# Interface mutations in a minibinder against a clostridial DUF1667 domain-containing protein

Target sequence: MELICILCPRGCHLQAELRDGQVVVSGNSCPRGERYGQEELTHPVRTVTSSVYVANGKGKMLSVKTNRPVAKESIPMVLEALADLQVAAPIRVGDVILGDVAGTGADIVATRNVPIV

Starting minibinder, 83 residues: MKLPKTIEEIVKFVVKKFGLPADEDQMDLLIIFLKSLDERELEIFQEFVEENKPTLGGRILQFPIGNKILYFDMKGKRITFVI

Predicted complex (target, then binder):
Amino acid sequence: MELICILCPRGCHLQAELRDGQVVVSGNSCPRGERYGQEELTHPVRTVTSSVYVANGKGKMLSVKTNRPVAKESIPMVLEALADLQVAAPIRVGDVILGDVAGTGADIVATRNVPIV
Amino acid sequence: MKLPKTIEEIVKFVVKKFGLPADEDQMDLLIIFLKSLDERELEIFQEFVEENKPTLGGRILQFPIGNKILYFDMKGKRITFVI
Repeated sequence: MELICILCPRGCHLQAELRDGQVVVSGNSCPRGERYGQEELTHPVRTVTSSVYVANGKGKMLSVKTNRPVAKESIPMVLEALADLQVAAPIRVGDVILGDVAGTGADIVATRNVPIV
Repeated sequence: MKLPKTIEEIVKFVVKKFGLPADEDQMDLLIIFLKSLDERELEIFQEFVEENKPTLGGRILQFPIGNKILYFDMKGKRITFVI
């Protein structure tokens, strides 16, 4: 696995791999980079960006995202939670559209405004 | 039919081929994802969308590239990306 450390401006190019049942990280300049590579290999997280339909909007959509990263294995459940979701105007940037999505502890928040007709 | 070369042309092609809403917010999300790709990654994406068919009702088509994934929700007619 190849990745870039995001913990400091150095942006170390890391290699993370499983050797004899242990995670081995190389390319880090500090212990934090080693831990980052170990966690990315074993517990990856991502921010989910998507859209939801606006009720009575004739196919109008609202861009949304998770307000914090979620476990990568949780993404399918997040997608299912969004699948049938509709929102009603008005919506403001930052409004919570769906709290604790799929039990992840993250909220789905609006990234754009939707004015009332 | 050839895939469009500019990001905006690629977006219009994808929206039409996969039956996605031509909604401003959704198109902007797709543009954001494509702008995160380098030139080689974008070529890989163009080949992917040319080769794949919008035939999987209720299924999610995935395009993983580097640490990023684009999801096509074929039933919900939307895209989702993770970074």

The site on the DUF1667 domain-containing protein centered on a strand bearing T47, V48, T49, S50, S51 and Y53. Around it lay a helical surface that included I75, L79 and A83, and a patch formed by K60, M61, L62, S63 and R112. In the starting design, the binder's third strand ran along the target strand, its first and second strands met the helical surface, and its second helix and the preceding loop covered the M61 patch.

All structures and outcomes described here were computed, and none was measured experimentally. Each variant introduced binder mutations into the reference, meaning the best design up to that point.

## The strand edge and the second helix

The variant N67→D + G76→N + V82→I + I83→A was predicted to leave the stability of the complex about unchanged. Binder positions 67, 76 and 83 kept their hydrogen bonds to target R46, Y53 and T47, respectively. These bonds used the binder's backbone, which probably explained the tolerance of new side chains. I82 lay against target R46, V48 and I75, as valine had. The starting design remained the reference.

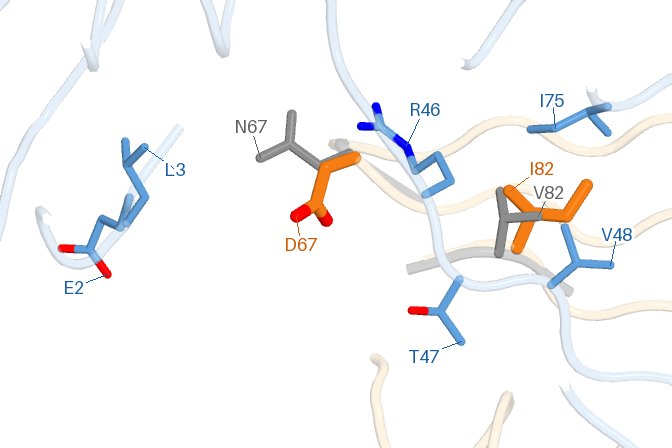
V82→I and N67→D near target R46, T47, V48 and I75, with old side chains in gray, new ones in orange and target residues in blue. Throughout, dashed lines are the polar contacts of just the one model drawn; the discussion ignores those that don't recur across predictions.

E24→S + L29→H + I60→F + G76→A was predicted to destabilize the complex and was set aside. Binder H29 retained the leucine's contacts and added a hydrogen bond to target S63, while binder R59 gained a salt bridge with target D84. However, the binder loop lost packing between P21 and target Y53 and M61, and between D23 and target K60. That loosening, or the cost of partly burying a polar histidine, may have outweighed the gains.

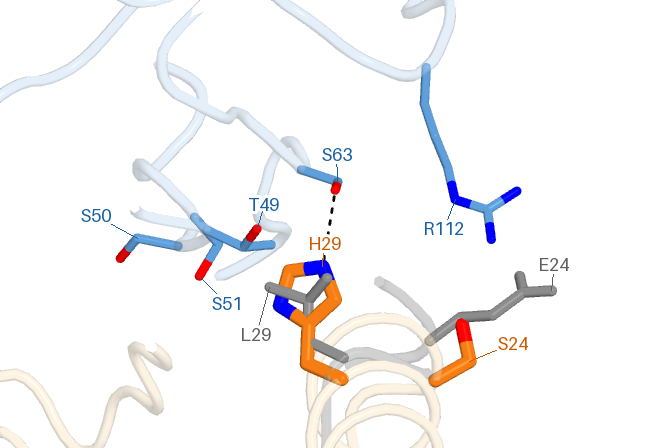
L29→H and E24→S with target T49, S50, S51, S63 and R112.

With D25→S + D28→K + I83→Q, the prediction was a stabilized complex, and this variant became the reference. Both binder aspartates had formed salt bridges with target R112. Afterwards, S25 hydrogen-bonded to R112 and packed only against target S63, K28 made no lasting contact, and Q83 preserved the backbone pairing with target T47. Binder D23 gained a hydrogen bond to the backbone of target K60. A small, neutral residue at 25 may have been easier to bury, although no mutation was tested alone.

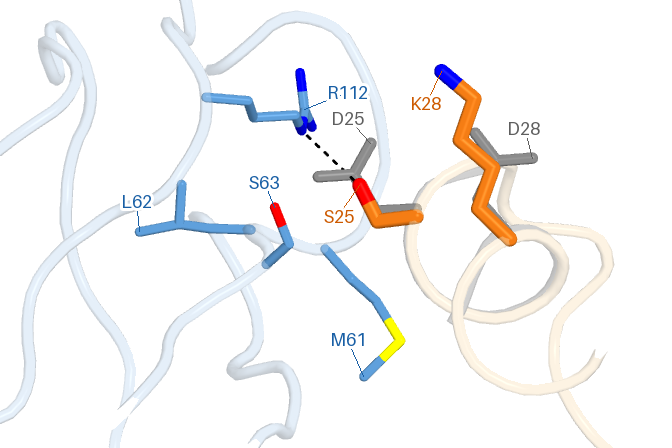
D25→S and D28→K beside target M61, L62, S63 and R112.

## The third strand and its surroundings

L29→I + G76→K + R78→I + V82→A was predicted to stabilize the complex, and all four mutations were carried forward. Binder I29 stayed against target T49 and S50, and K76 added packing with target A83 to its backbone bond with Y53. I78 gave up the arginine's hydrogen bonds to the target backbone but remained against Y53, while A82 touched only target R46. Isoleucine favors strands and suits an aromatic neighbor, which may have helped, but the gain could not be assigned to one mutation.

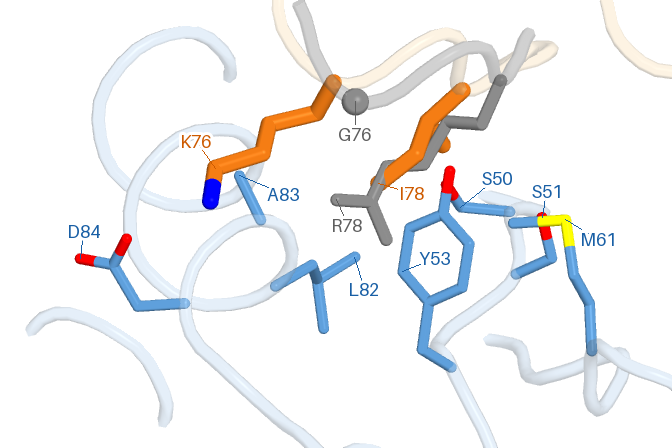
R78→I and G76→K among target S51, Y53, M61, L82, A83 and D84.

M74→K had no appreciable effect on predicted stability and was not retained. Neither side chain at this binder loop position made steady contact with the target.

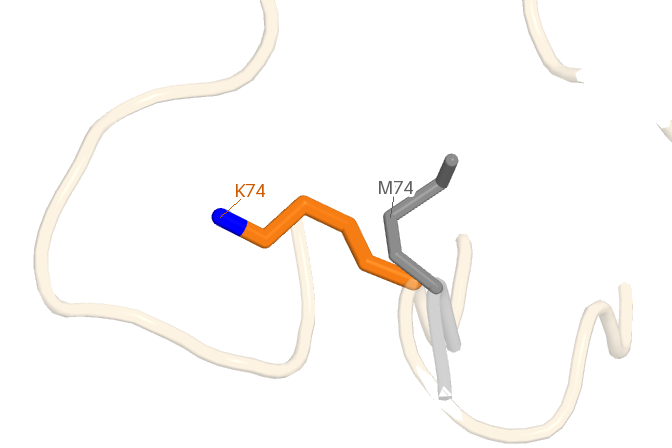
M74→K, with the old binder superimposed on the new pose and no target residue near enough to draw.

For I79→V, the modelled complex was about as stable as the reference, which kept its isoleucine. Both residues only grazed target T49, S50 and S51. Valine is also hydrophobic and β-branched, so it presumably supported the binder strand in much the same way.

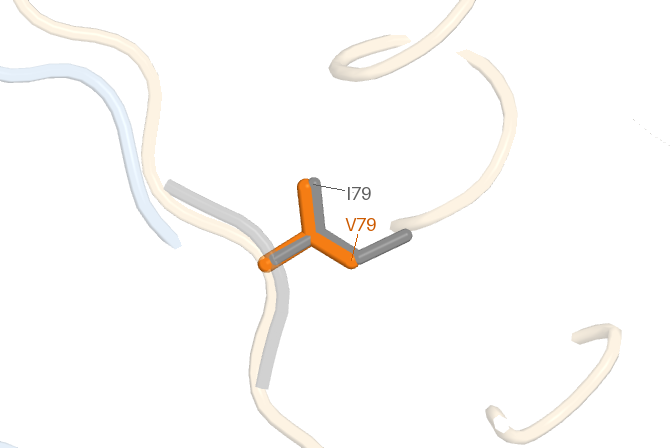
I79→V, with no target residue within drawing distance.

The combination E9→D + I32→S + L61→V + I78→T was predicted neither to stabilize nor to destabilize the complex. Binder positions 9, 32 and 61 had no persistent target partners. T78 rested against target Y53 and also M61, and binder K76 added contacts with target Y53 and L82. Threonine's branched shape may have let it stand in for isoleucine. The reference was unchanged.

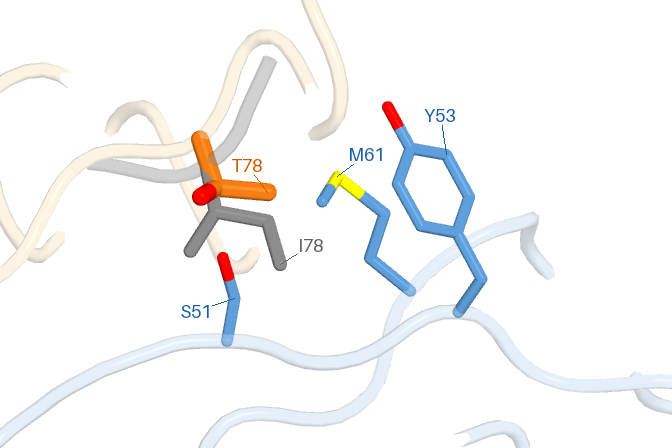
I78→T near target S51, Y53 and M61, with the old binder overlaid on the new pose.

Q26→N + I79→V + A82→V destabilized the complex in the prediction and was dropped. The shorter binder N26 kept a hydrogen bond to target S51 but no longer packed against M61, whereas V82 regained target V48 and I75. Since I79→V alone had been neutral, the cost probably arose at position 26 or 82. The added packing at 82 was not enough to produce a better design.

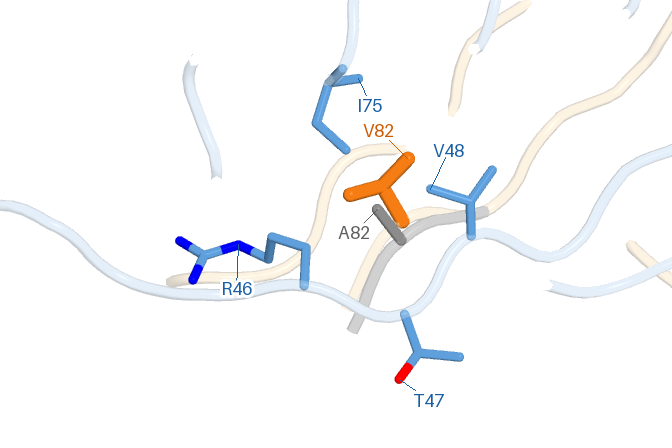
A82→V with target R46, T47, V48 and I75.

## The loops and the binder sheet

Introducing T55→K left predicted stability essentially where it was. This binder loop residue had no stable contact with the target before or after, and the mutation was not kept.

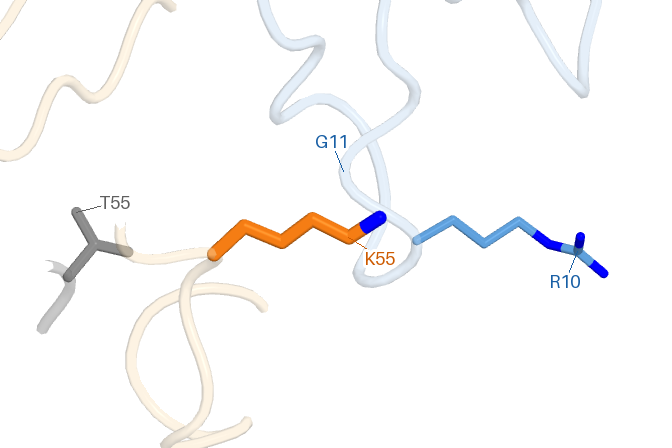
T55→K with target R10 and G11, the old binder being superimposed on the new pose.

D23→A + D73→P + I78→M was predicted to destabilize the complex severely and was discarded. No reliable pose emerged, so only the old contacts offered clues. Binder D23 had hydrogen-bonded to the backbone of target K60 and M61, which an alanine side chain cannot do. Proline lacks an amide hydrogen and may have disrupted the binder's second strand, while flexible methionine replaced a branched residue against target Y53. Any of these could have contributed.

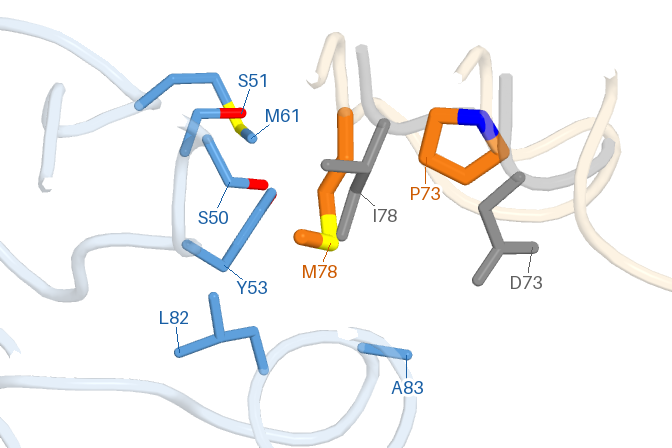
I78→M and D73→P with target S50, S51, Y53, M61, L82 and A83.

The prediction for I29→V + Y71→H + F81→Y was a destabilized complex, so the reference stood. Binder V29 still met target T49 and S50, and Y81 kept its backbone pairing with T49. H71, however, touched only target L79, where tyrosine had also covered I75. A smaller, more polar ring on this hydrophobic surface was a plausible cause, though it was not isolated.

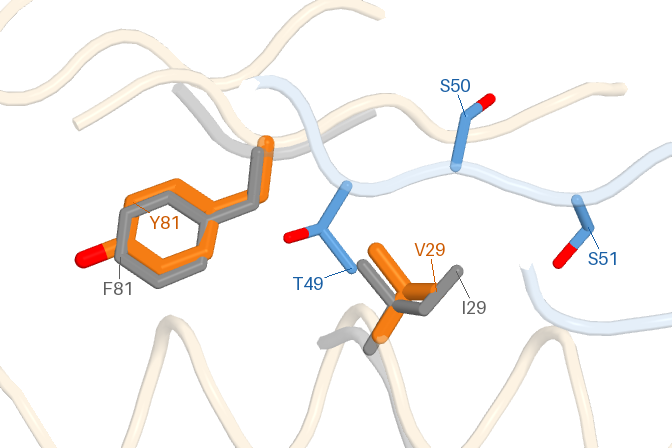
I29→V and F81→Y beside target T49, S50 and S51.

On its own, I79→E was predicted to destabilize the complex greatly, and it was rejected. Binder I79 had scarcely touched the target, and E79 even formed a backbone hydrogen bond to target S50, so direct contacts did not explain the loss. The pose shifted, however. Given the tolerance of valine, this position probably needed a hydrophobic side chain to hold the strand in place within the binder.

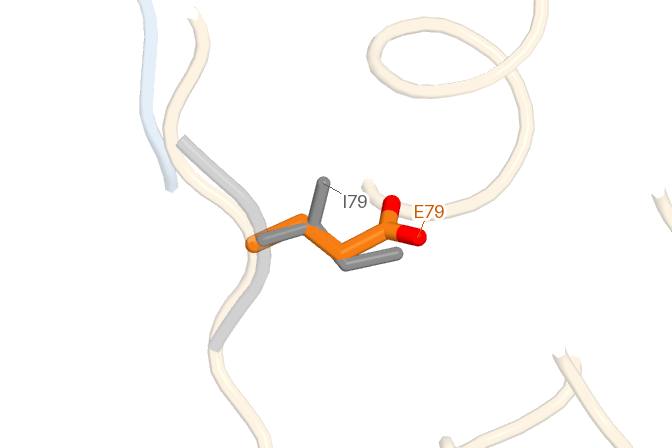
I79→E, with no target residue close enough to be shown.

V15→I + Q46→L + E51→K + F81→L made little difference to computed stability and was not adopted. The mutated positions in the binder's helices did not engage the target. L81 paired with target T49 through the backbone, as phenylalanine had, suggesting that the ring was dispensable.

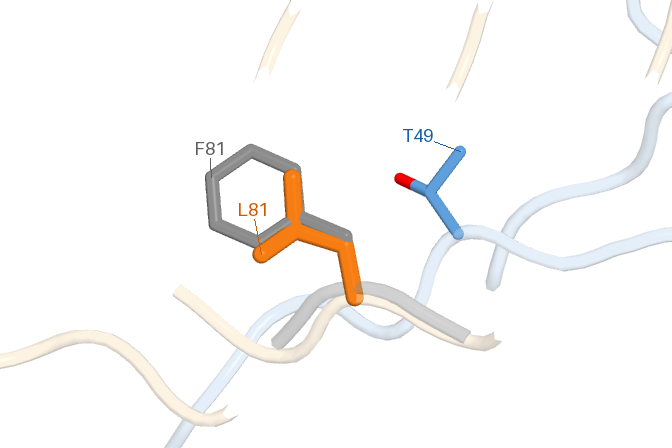
F81→L next to target T49.

## The first and third strands

The single mutation P64→E was predicted to stabilize the complex and entered the reference. Proline had made no steady target contact, whereas glutamate formed a salt bridge with target K72. Binder I78 also gained packing against target S51. The new charge pair was the likely reason, although removing a proline from the first strand may have helped as well.

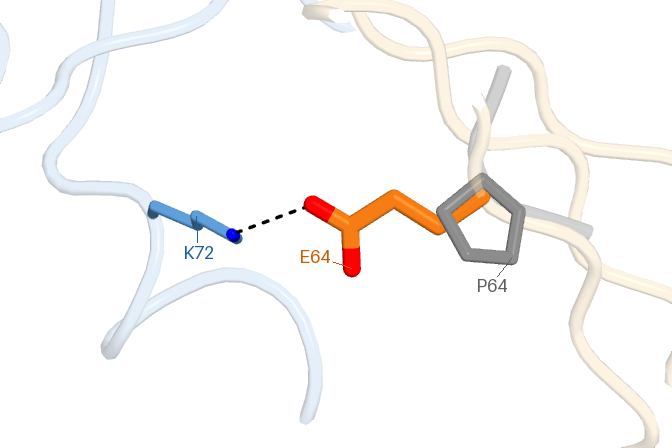
P64→E next to target K72.

For I29→M + E64→L + I78→L + I79→V, a large destabilization was predicted, and the reference was retained. The binder could not be placed with confidence. Leucine at 64 could not form the salt bridge with target K72, and the loss of β-branching at 29 and 78 may have spoiled the fit along the target strand from T49 to Y53. Leucine had been accommodated at 29 in earlier designs, so branching of that kind was not essential there.

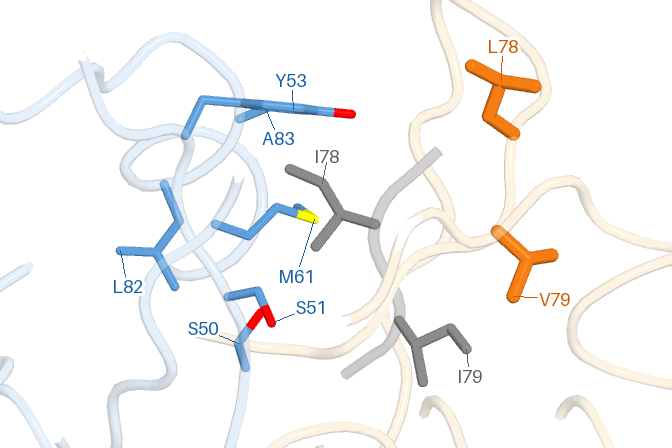
I78→L and I79→V near target S50, S51, Y53, M61, L82 and A83, with the variant overlaid on the earlier design's pose.

I79→V, now made alone in the reference containing E64, produced no clear change in predicted stability and was not kept. Valine again only brushed target T49, S50 and S51, although binder I78 lost its contact with S51. This mutation by itself was therefore unlikely to explain the preceding result.

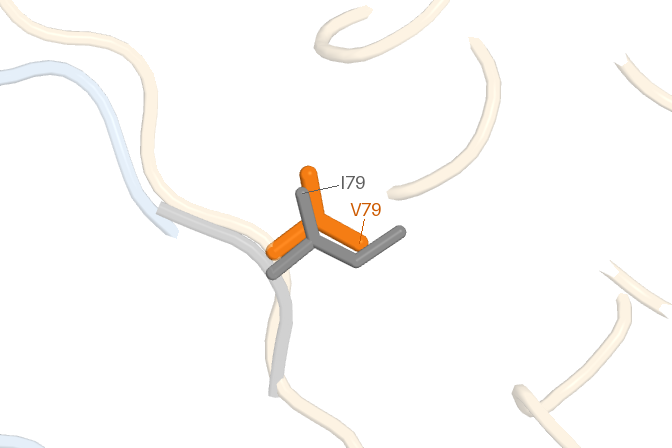
I79→V, with no target residue near enough to appear.

## The interface as a whole

The best design combined D25→S + D28→K + L29→I + P64→E + G76→K + R78→I + V82→A + I83→Q. Its complex was predicted to be far more stable than that of the starting design, and its interface was modelled with confidence.

Final sequence: MKLPKTIEEIVKFVVKKFGLPADESQMKILIIFLKSLDERELEIFQEFVEENKPTLGGRILQFEIGNKILYFDMKKKIITFAQ

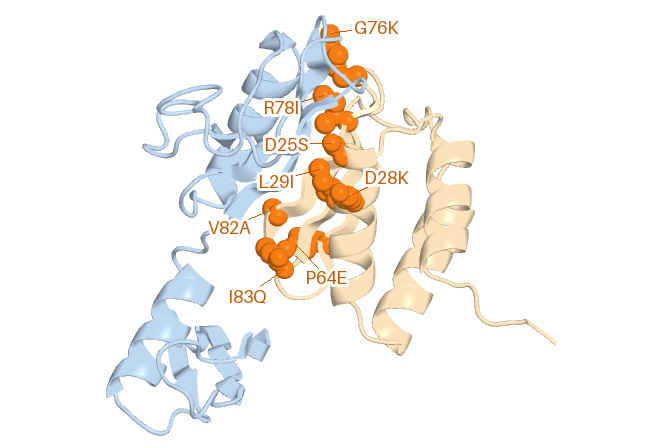
The whole final complex, with the target in pale blue, the binder in pale orange and side chains that differ from the start as orange spheres.

The predictions favored a binder strand paired with target T49 and T47 through the backbone of positions 81 and 83, where side chains could vary. Along that strand, they favored a β-branched residue at 78 against target Y53 and isoleucine or valine at 79, while alanine sufficed at 82. Binder T80, which was never varied, hydrogen-bonded to target S50 and packed against L79.

On the target's helical side, the favored design placed glutamate at 64 opposite K72, tyrosine at 71 over I75 and L79, and lysine at 76 against A83 and in a salt bridge with D84. Around the M61 patch, it used aspartate at 23 to bond to the target backbone, serine at 25 by R112, glutamine at 26 against M61, and isoleucine at 29 on T49 and S50.

The clearest change to avoid was a negative charge at binder position 79. On the weaker evidence of combined mutations, the predictions also disfavored proline at 73, loss of the carboxylate at 23 or 64, smaller residues at 26 or 71, histidine or methionine at 29, and methionine or leucine at 78.